# Shaping a nanobody against a Rieske iron-sulfur protein

The target is a Rieske protein from an Acidobacteriota bacterium, possibly a single domain of it, and belongs to a family whose members carry a 2Fe-2S cluster. The binding site consists mostly of loops, with small contributions from strand and helix.

Target sequence: MFMRFFFPRALFEPSTICDLGPPSDYLLGVSDRFKQKCRIYVVREPTRIFAIFAKCTHLGCTPDWKPSENKFKCPCHGSGYTPEGINFEGPAPRPMDRAHIEIDSSGRMIADTSRLYSWYKSQGGKDEFEEPGAYIQV

Starting nanobody: QVQLQESGGGLVQAGGSLRLSCVASGRSISNAISVWFRQAPGKERKFVAAINGSSTRYAESVKGRFTISRDNAKNTVHLQMNSLKPEDTAVYYCHSLDPDTGEHYWGKGTQVTVSS

Predicted structure:
Amino acid sequence: MFMRFFFPRALFEPSTICDLGPPSDYLLGVSDRFKQKCRIYVVREPTRIFAIFAKCTHLGCTPDWKPSENKFKCPCHGSGYTPEGINFEGPAPRPMDRAHIEIDSSGRMIADTSRLYSWYKSQGGKDEFEEPGAYIQV
Amino acid sequence: QVQLQESGGGLVQAGGSLRLSCVASGRSISNAISVWFRQAPGKERKFVAAINGSSTRYAESVKGRFTISRDNAKNTVHLQMNSLKPEDTAVYYCHSLDPDTGEHYWGKGTQVTVSS
């Protein structure tokens, strides 16, 4: 019996793909359901869903979601971010990036943390959060 | 050190417009990230709009109705609020991040009340 043909290339690369399930699984606000598995927070707004890549833009620690304070808080140096991932306290120099997200043919959301979208890296930097793939329209 | 002062709040009927201003003193904010937040009574502080250089970002609830802008010569950030709704009622806060020092500055807020 040969089992080696059951290891398609997609299962071994890339490790950055995360199946988030259908949009209907998510209430408004921040979900930490995939923080540990995929290092993302899923954020549902009335008309959109997007995935925040949970990497602090200061030195790369994983910020925690604090629902009672309505913010992300980085445990390393105290950076604070809005539910949208916009930095407003501490040493982080820019917003957290967002991961690529799309709907597959079966209606499931698929995130790809190897493809990141950034808002502002320099004066006059582009707003990648509005690009195709940076969110799901709902 | 930077001091921020908001102005332009007030009472307005639904559908109306207001223009908020945030004047910075002490240091130029031309290279800073400037952000408007709002906080309704009993609610958490929420992101409204941000500007960095010519790049802007808006909360979904205000897109198409609010416009953030910056006048570097006057060291001032503006929030033009059109088509106001009762749910826009809040204290609006100006925030600036100094990228050189990592310091955050907050204004004291200006009240916006939208009557139905």
């Amino acid at each position: 019996m040969f089992m080696r043909f059951f290891f398609p290339r997609a299962l071994f690369e890339p490790s950055t793909i995360c199946d988030l399930g259908p949009p209907s699984d998510y209430l408004l606000g921040v979900s930490d359901r995939f923080k540990q598995k995929c290092r993302i927070y899923v954020v549902r707004e009335p008309t959109r869903i997007f995935a925040i890549f949970a990497k602090c833009t200061h030195l790369g620690c994983t910020p925690d979601w604090k629902p009672s304070e309505n913010k992300f808080k980085c445990p390393c140096h105290g950076s604070g971010y809005t539910p949208e991932g916009i930095n407003f306290e501490g040493p982080a120099p820019r917003p957290m990036d967002r991961a690529h997200i799309e709907i597959d043919s079966s209606g499931r959301m698929i995130a790809d943390t190897s493809r990141l979208y950034s808002w502002y890296k320099s004066q006059g930097g582009k707003d990648e959060f509005e690009e195709p793939g940076a969110y799901i329209q709902v | 050190q930077v001091q921020l002062q908001e102005s332009g709040g007030g009472l307005v009927q639904a559908g109306g417009s207001l223009r908020l201003s945030c004047v910075a003193s002490g240091r130029s904010i031309s290279n800073a990230i400037s952000v408007w937040f709002r906080q309704a009574p009993g609610k958490e502080r929420k992101f409204v709009a941000a500007i960095n250089g010519s790049s802007t970002r808006y909360a979904e609830s205000v897109k198409g109705r609010f416009t953030i802008s910056r006048d570097n010569a006057k060291n001032t950030v503006h929030l033009q609020m059109n088509s106001l709704k009762p749910e826009d009622t809040a204290v609006y806060y100006c925030h600036s991040l100094d990228p050189d020092t990592g310091e955050h500055y907050w204004g004291k807020g200006t009240q916006v009340t939208v009557s139905s």

Residues are numbered sequentially along each chain, not by an antibody scheme. All structures and binding changes here come from computational modelling rather than measurement.

At the start, the nanobody's framework residues Phe37, Phe47 and Trp106 cover a target patch formed by Thr82, Glu84, Ile86 and Phe88. CDR2 lies against target Trp119, while CDR3 meets the target loop from Phe88 to Gly90. Each design below mutates the running best, initially this starting nanobody, and is compared with it.

## Design 1: N52R/R57L/P99Y/G102E

With N52R/R57L/P99Y/G102E, the modelled complex seems more tightly bound. In CDR2, Asn52 only grazes target Tyr120, whereas Arg52 packs against both Trp119 and Tyr120. Arg57 forms salt bridges with target Asp127 and Glu130 but sits near the positive Arg48 and Arg98. Leu57 gives up both attraction and repulsion, keeps contact with target Trp119 and Phe129, and adds Ile86.

In CDR3, Tyr99 reaches target Pro93, as does the unchanged Leu97, while Glu102 stays peripheral. Added nonpolar contact plausibly helps, though no single mutation can be credited. All four carry forward.

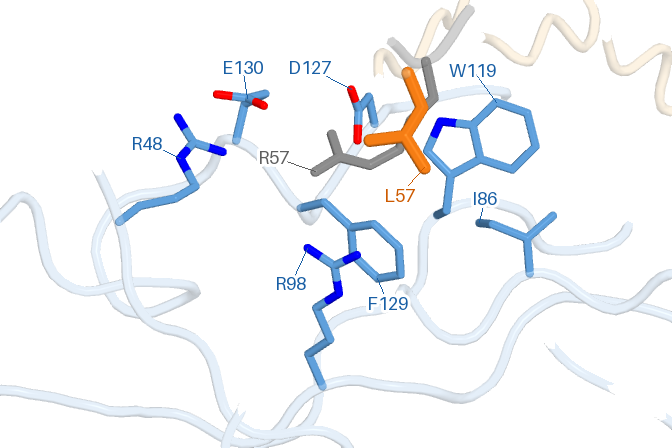
R57L, with the old side chain in gray, the new one in orange and target residues, including Ile86, Trp119 and Phe129, in blue. Throughout, dashed lines are the polar contacts of just the one model drawn; a bond that most other predictions lack is treated as absent in the text.

## Design 2: S55F/H104G

S55F/H104G is predicted to destabilize the complex. In CDR2, Phe55 extends serine's contact with target Trp119 to Tyr120, Gly125 and Lys126. In CDR3, however, glycine loses His104's packing on target Phe88 and Glu89 and its hydrogen bonds to the backbone of Phe88 and Gly90. Binder His95 gains a hold on Phe88, but the losses may outweigh the gains. The running best stands.

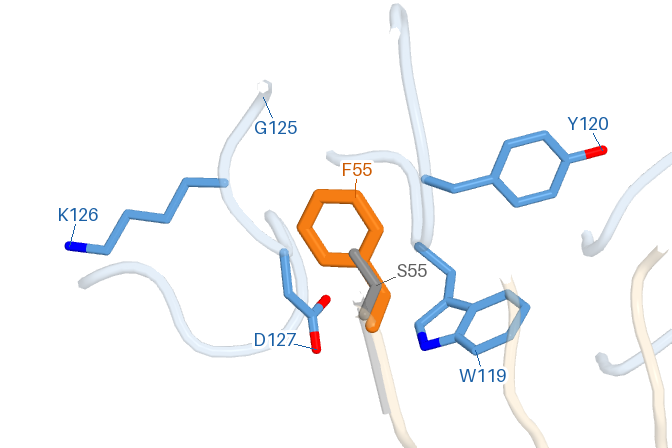
S55F beside target Trp119, Tyr120, Gly125, Lys126 and Asp127.

## Design 3: T56F

T56F seems to hurt predicted binding badly and is dropped. Thr56 in CDR2 only brushes target Trp119 and Asp127, and the phenylalanine variant cannot be placed confidently on the target. So light a contact does not explain the loss, although a bulky ring might disturb the loop's shape.

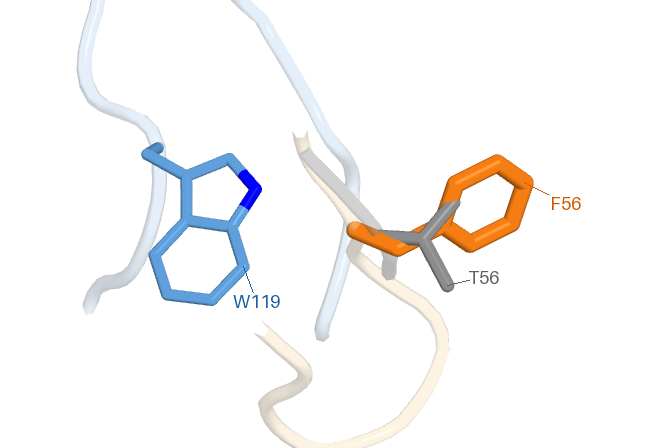
T56F near target Trp119, laid onto the earlier design's pose.

## Design 4: H95F/E102F

H95F/E102F signals a possible large loss of computed affinity. Both CDR3 positions previously make only glancing contact; now Phe95 packs on target Phe88 and Phe102 on Pro93. Elsewhere, binder His104 loses its packing on Phe88, and binder Glu60 loses a hydrogen bond to the backbone of target Thr47. The new rings may gain contact at the expense of the existing fit. Neither is kept.

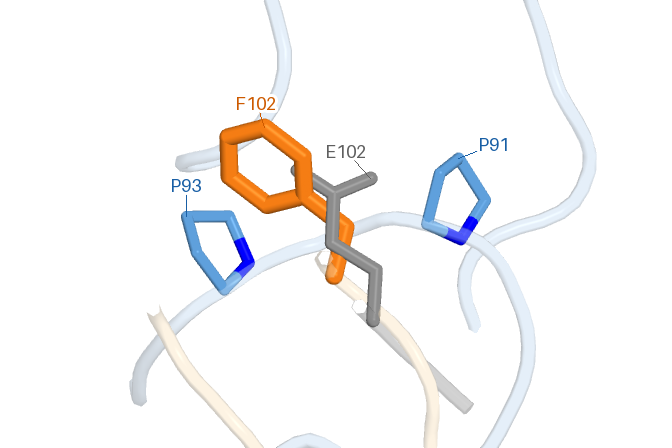
E102F beside target Pro91 and Pro93.

## Design 5: V35T/S55F

For the binder carrying V35T/S55F, predicted association is strongly disfavored relative to the running best, and no reliable pose emerges. Val35 in CDR1 has no steady target contact, so a polar threonine might act through the nanobody's own packing. Phe55, replacing the serine against target Trp119, was accommodated in design 2, but its partner mutation differs here and the blame cannot be assigned. Both are discarded.

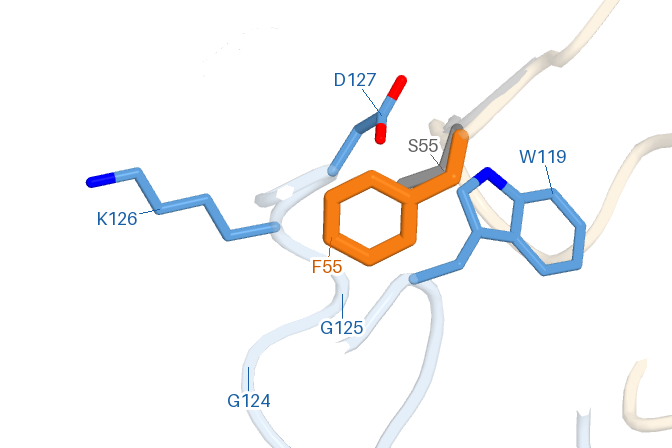
S55F near target Trp119 and Gly124 to Asp127, laid onto the earlier design's pose.

## Design 6: L57E/L97M

With L57E/L97M, the complex seems far more loosely bound in the model, which finds no convincing arrangement. Leu57 had rested on target Ile86, Trp119 and Phe129, and Leu97 on Pro93. A carboxylate in that first, hydrophobic patch would be costly to strip of water, though the methionine may also contribute. Both leucines stay.

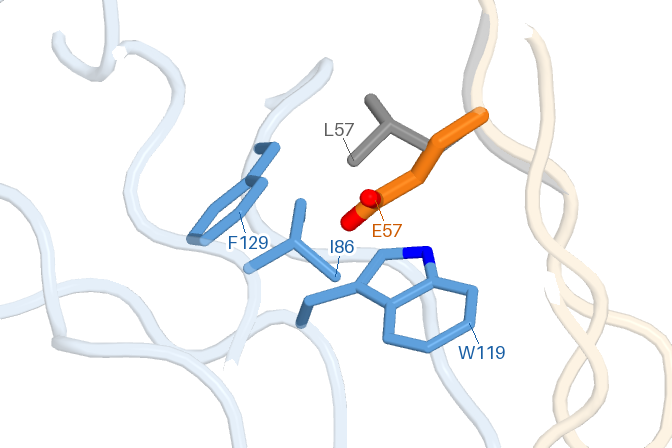
L57E against target Ile86, Trp119 and Phe129, laid onto the earlier design's pose.

## Design 7: A50V/Y99R

A50V/Y99R is predicted to destabilize the complex severely, leaving its geometry uncertain. Valine adds bulk where Ala50 in CDR2 meets target Trp119, and arginine replaces the Tyr99 ring that lies on target Pro93. Aromatic rings pair well with proline, so losing this one is a plausible cause, but the two effects are not separated. The running best is unchanged.

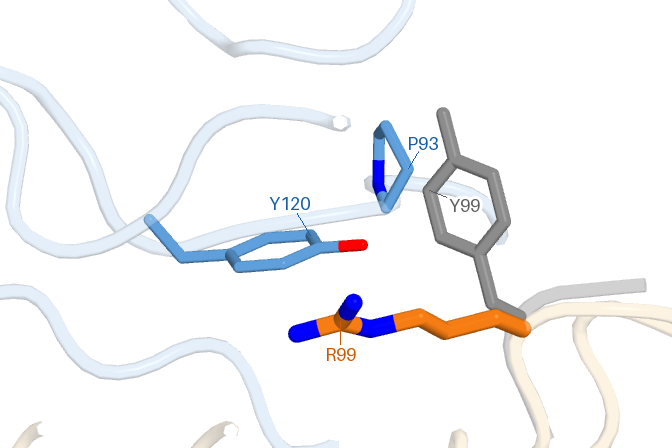
Y99R near target Pro93 and Tyr120, laid onto the earlier design's pose.

## Design 8: S55V

S55V seems to help predicted binding greatly. Ser55 packs only on target Trp119, whereas valine also reaches Tyr120, Lys126 and Asp127. Binder His95 additionally gains a hydrogen bond to the backbone of target Phe88.

Because this mutation stands alone, the gain belongs to it. A compact, branched side chain probably fills the space beside the target's aromatic rings better than serine does. Phenylalanine also broadened contact here but was never tried alone. Val55 joins the running best.

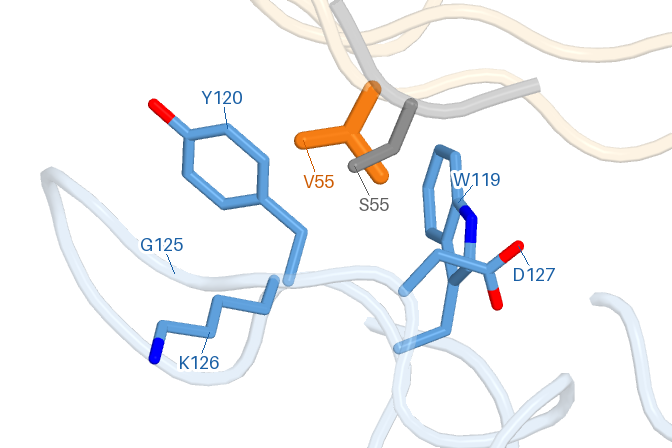
S55V among target Trp119, Tyr120, Gly125, Lys126 and Asp127.

## Design 9: L57Y

L57Y points to a possible steep drop in computed affinity and is not kept. Leucine's seat among target Ile86, Trp119 and Phe129 gives way to no dependable pose. Since the long but flexible arginine fitted here at the start, the difficulty may be tyrosine's broad, rigid ring rather than its length.

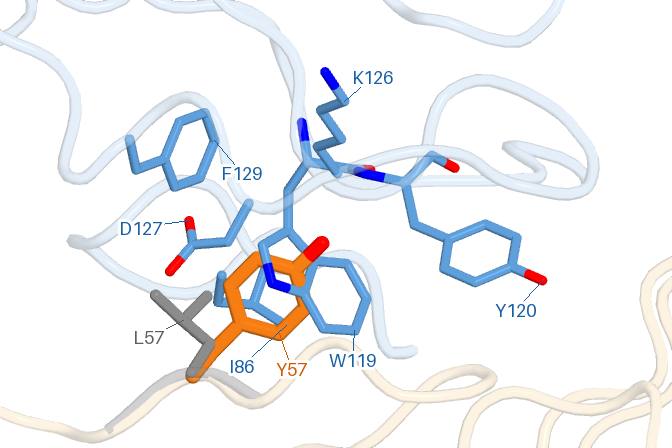
L57Y near target Ile86, Trp119 and Phe129, laid onto the earlier design's pose.

## Design 10: R52M/H95V

For the binder carrying R52M/H95V, modelled association is heavily disfavored, with no trustworthy placement on the target. Methionine removes the charged group of Arg52, which packs on target Trp119 and Tyr120. Valine cannot reproduce the side-chain hydrogen bonding available to His95, which engages the backbone of target Phe88. Either change could matter, and neither carries forward.

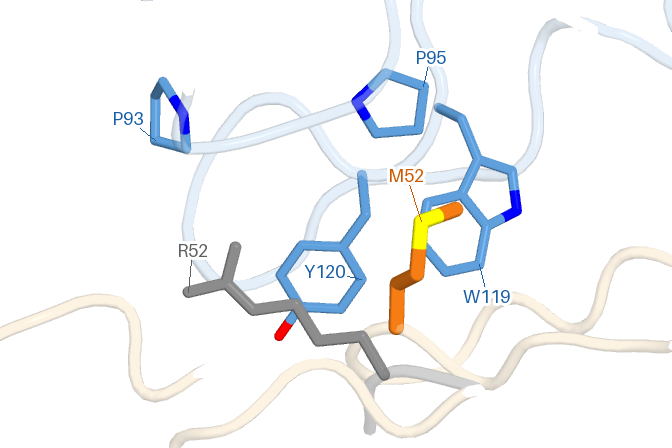
R52M near target Pro93, Pro95, Trp119 and Tyr120, laid onto the earlier design's pose.

## Design 11: R52K/V55A/L57I/E102K

With R52K/V55A/L57I/E102K, the predicted complex seems much more loosely bound and has no well-defined pose. The CDR2 changes look conservative, yet all alter side chains touching target Trp119: lysine lacks arginine's flat end, alanine is smaller than valine, and isoleucine branches earlier than leucine. E102K reverses a charge at the interface's edge. Small mismatches may add up, and the set is discarded.

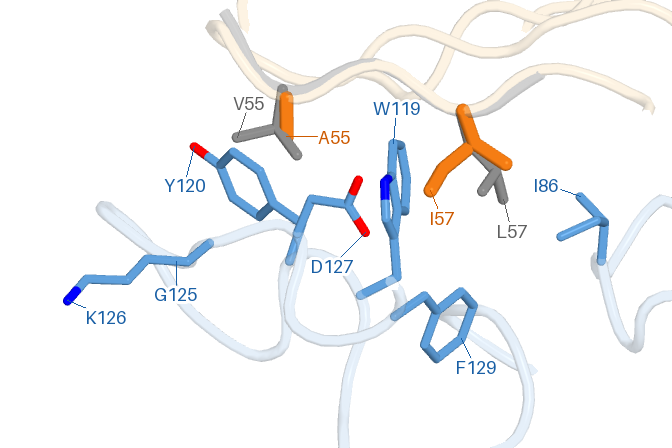
L57I and V55A near target Ile86, Trp119, Tyr120 and Phe129, laid onto the earlier design's pose.

## Design 12: I33M/G53D

I33M/G53D is predicted to stabilize the complex. In CDR1, Met33 retains isoleucine's contact with target Trp119 and extends to Pro95. In CDR2, Gly53 scarcely meets target Tyr120, whereas Asp53 packs against it and forms a hydrogen bond, a natural pairing for a carboxylate and a tyrosine. Binder Ala50 loses its packing on Trp119. Either new contact could explain the net gain, and both mutations enter the running best.

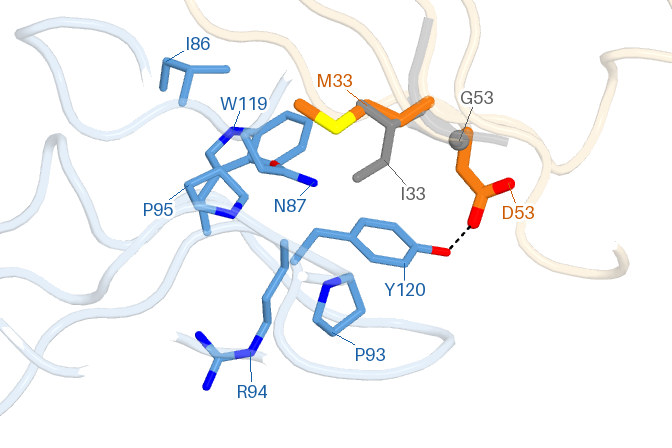
I33M and G53D near target Pro95, Trp119 and Tyr120.

## Design 13: R52M/D53L

R52M/D53L seems to hurt modelled binding substantially. Met52 still packs on target Trp119 and Tyr120, Leu53 still touches Tyr120, and binder Ala50 regains Trp119. What disappears is Asp53's hydrogen bond, along with both side-chain charges. This suggests that nonpolar contact alone is insufficient at this pair of positions. Arg52 and Asp53 remain.

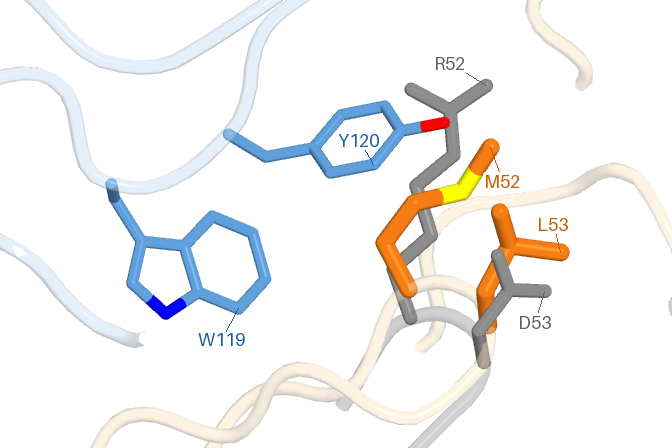
R52M and D53L against target Trp119 and Tyr120.

## Design 14: A50V/T56Q/H95R/H104F

A50V/T56Q/H95R/H104F brings a possible loss of computed affinity. Val50 packs more fully than alanine on target Trp119, Gln56 keeps threonine's backbone hydrogen bond to that residue, and Arg95 bonds to the backbone of target Phe88. Phe104 preserves packing on target Phe88 and Glu89 but cannot make histidine's hydrogen bonds.

Meanwhile, binder Trp106 leaves Phe88, and Met33 shifts from target Pro95 to Asn87. The weakened hold on the Phe88 loop may explain the decline. None of the mutations is kept.

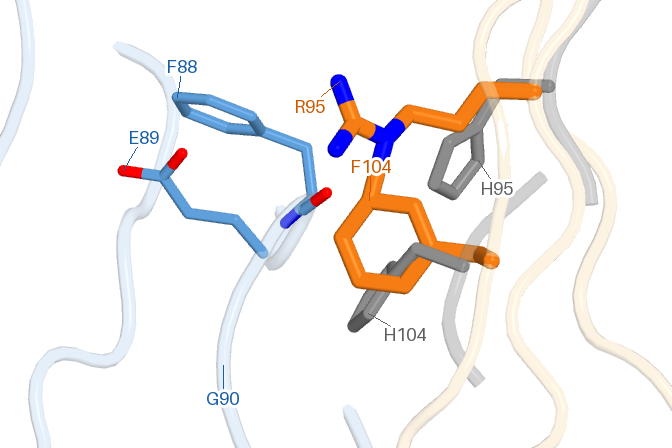
H104F and H95R beside target Phe88, Glu89 and Gly90.

## Design 15: R52S

For the binder carrying R52S, predicted association is far less favorable than for the running best. Serine still touches target Trp119 but no longer reaches Tyr120. Binder Val55 also loses Tyr120, and Met33 loses target Pro95.

This isolated change suggests that Arg52 supports its neighbors' contacts as well as its own. Its flat, positive guanidinium group suits aromatic rings, which would also be consistent with the poorer designs containing methionine or lysine. Arginine stays.

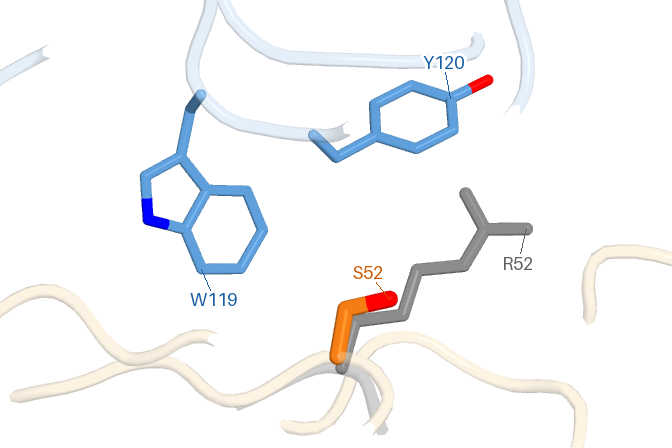
R52S beside target Trp119 and Tyr120.

## Design 16: M33I/R52A/D53P/L57Y

With M33I/R52A/D53P/L57Y, the modelled complex seems far more loosely bound, and no credible pose is found. The mutations replace the methionine that reaches target Pro95, the arginine and aspartate on Tyr120, and the leucine against Ile86 and Phe129. Shortening residue 52 and introducing Tyr57 have each been unfavorable alone, so the result says little about Ile33 or Pro53. All are dropped.

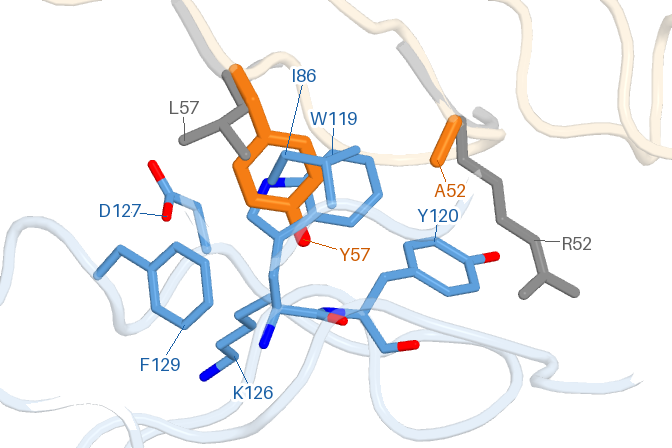
L57Y and R52A near target Ile86, Trp119, Tyr120 and Phe129, laid onto the earlier design's pose.

## Design 17: L57S/Y99W

L57S/Y99W is predicted to destabilize the complex sharply, with no confident placement. Serine would leave much of leucine's hydrophobic patch uncovered. Tyr99 now both packs on target Pro93 and hydrogen bonds to its backbone, and the larger tryptophan may not reproduce that geometry. Their shares of the loss are unknown, and the running best holds.

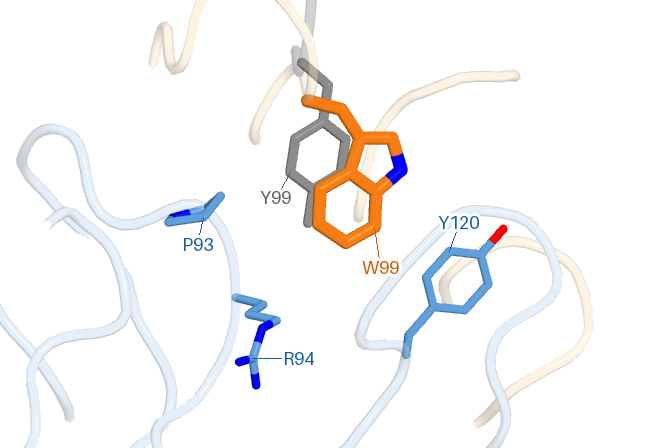
Y99W near target Pro93, Arg94 and Tyr120, laid onto the earlier design's pose.

## Design 18: M33I/L97H/Y99G/H104G

M33I/L97H/Y99G/H104G seems to hurt predicted binding markedly. Ile33 keeps target Trp119 but loses Pro95. His97 trades leucine's packing on target Pro93 for a hydrogen bond to the Gly90 backbone. Gly99 loses Pro93 too, and Gly104 makes no steady contact. Although binder His95 gains packing on target Phe88, CDR3 gives up most of its grip, the likely reason for the decline. The mutations are not adopted.

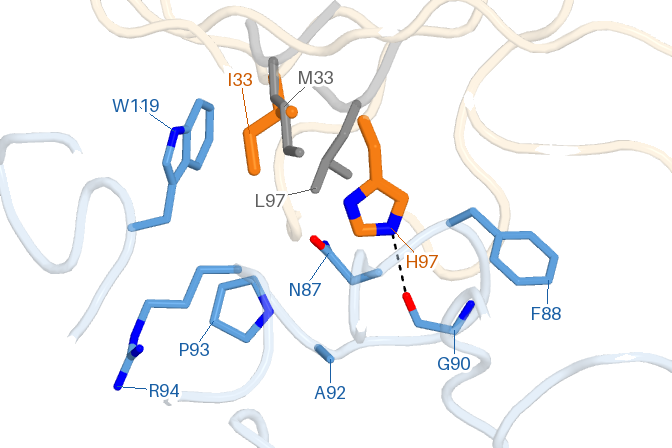
L97H and M33I near target Gly90, Pro93 and Trp119.

## The resulting nanobody

Design 12 is the overall best, carrying I33M/N52R/G53D/S55V/R57L/P99Y/G102E. It has a confidently modelled interface and is predicted to bind far better than the starting nanobody.

Final sequence: QVQLQESGGGLVQAGGSLRLSCVASGRSISNAMSVWFRQAPGKERKFVAAIRDSVTLYAESVKGRFTISRDNAKNTVHLQMNSLKPEDTAVYYCHSLDYDTEEHYWGKGTQVTVSS

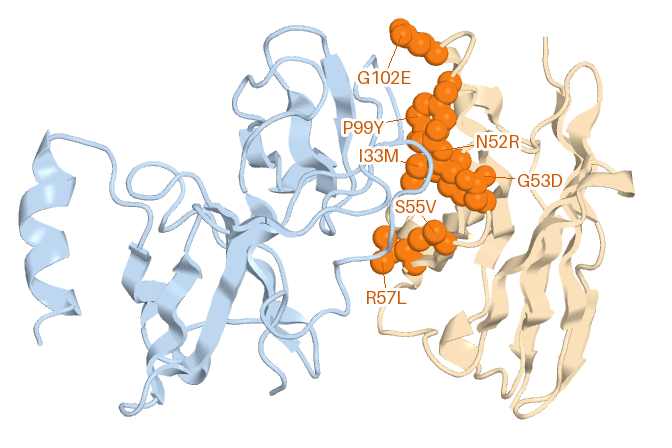
The final complex, with the target in pale blue, the binder in pale orange and side chains that differ from the start as orange spheres.

## What the target wants from a binder

The predictions favor a close fit around target Trp119 and Tyr120. The clearest evidence supports a long, flat-ended arginine at binder position 52, a compact hydrophobic valine at 55, and leucine at 57 against target Ile86 and Phe129. A flexible methionine at 33 and a hydrogen-bonding aspartate at 53 are favored as a pair.

Along the target's Phe88 to Pro93 loop, the models favor a histidine at binder position 104 that both packs and bonds to backbone, with Leu97 and Tyr99 covering the proline. This support comes from combined mutations. Binder Phe37, Phe47 and Trp106 supply aromatic contact around target Thr82 and Phe88, and binder Glu60 bonds to target Thr47, though none of these was varied.

The predictions argue against shortening Arg52 or placing a bulky ring at 56 or 57. Less directly, they disfavor small polar or acidic residues at 57, glycine at 99 or 104, and trading hydrogen bonds for purely nonpolar contact at 53 or 104.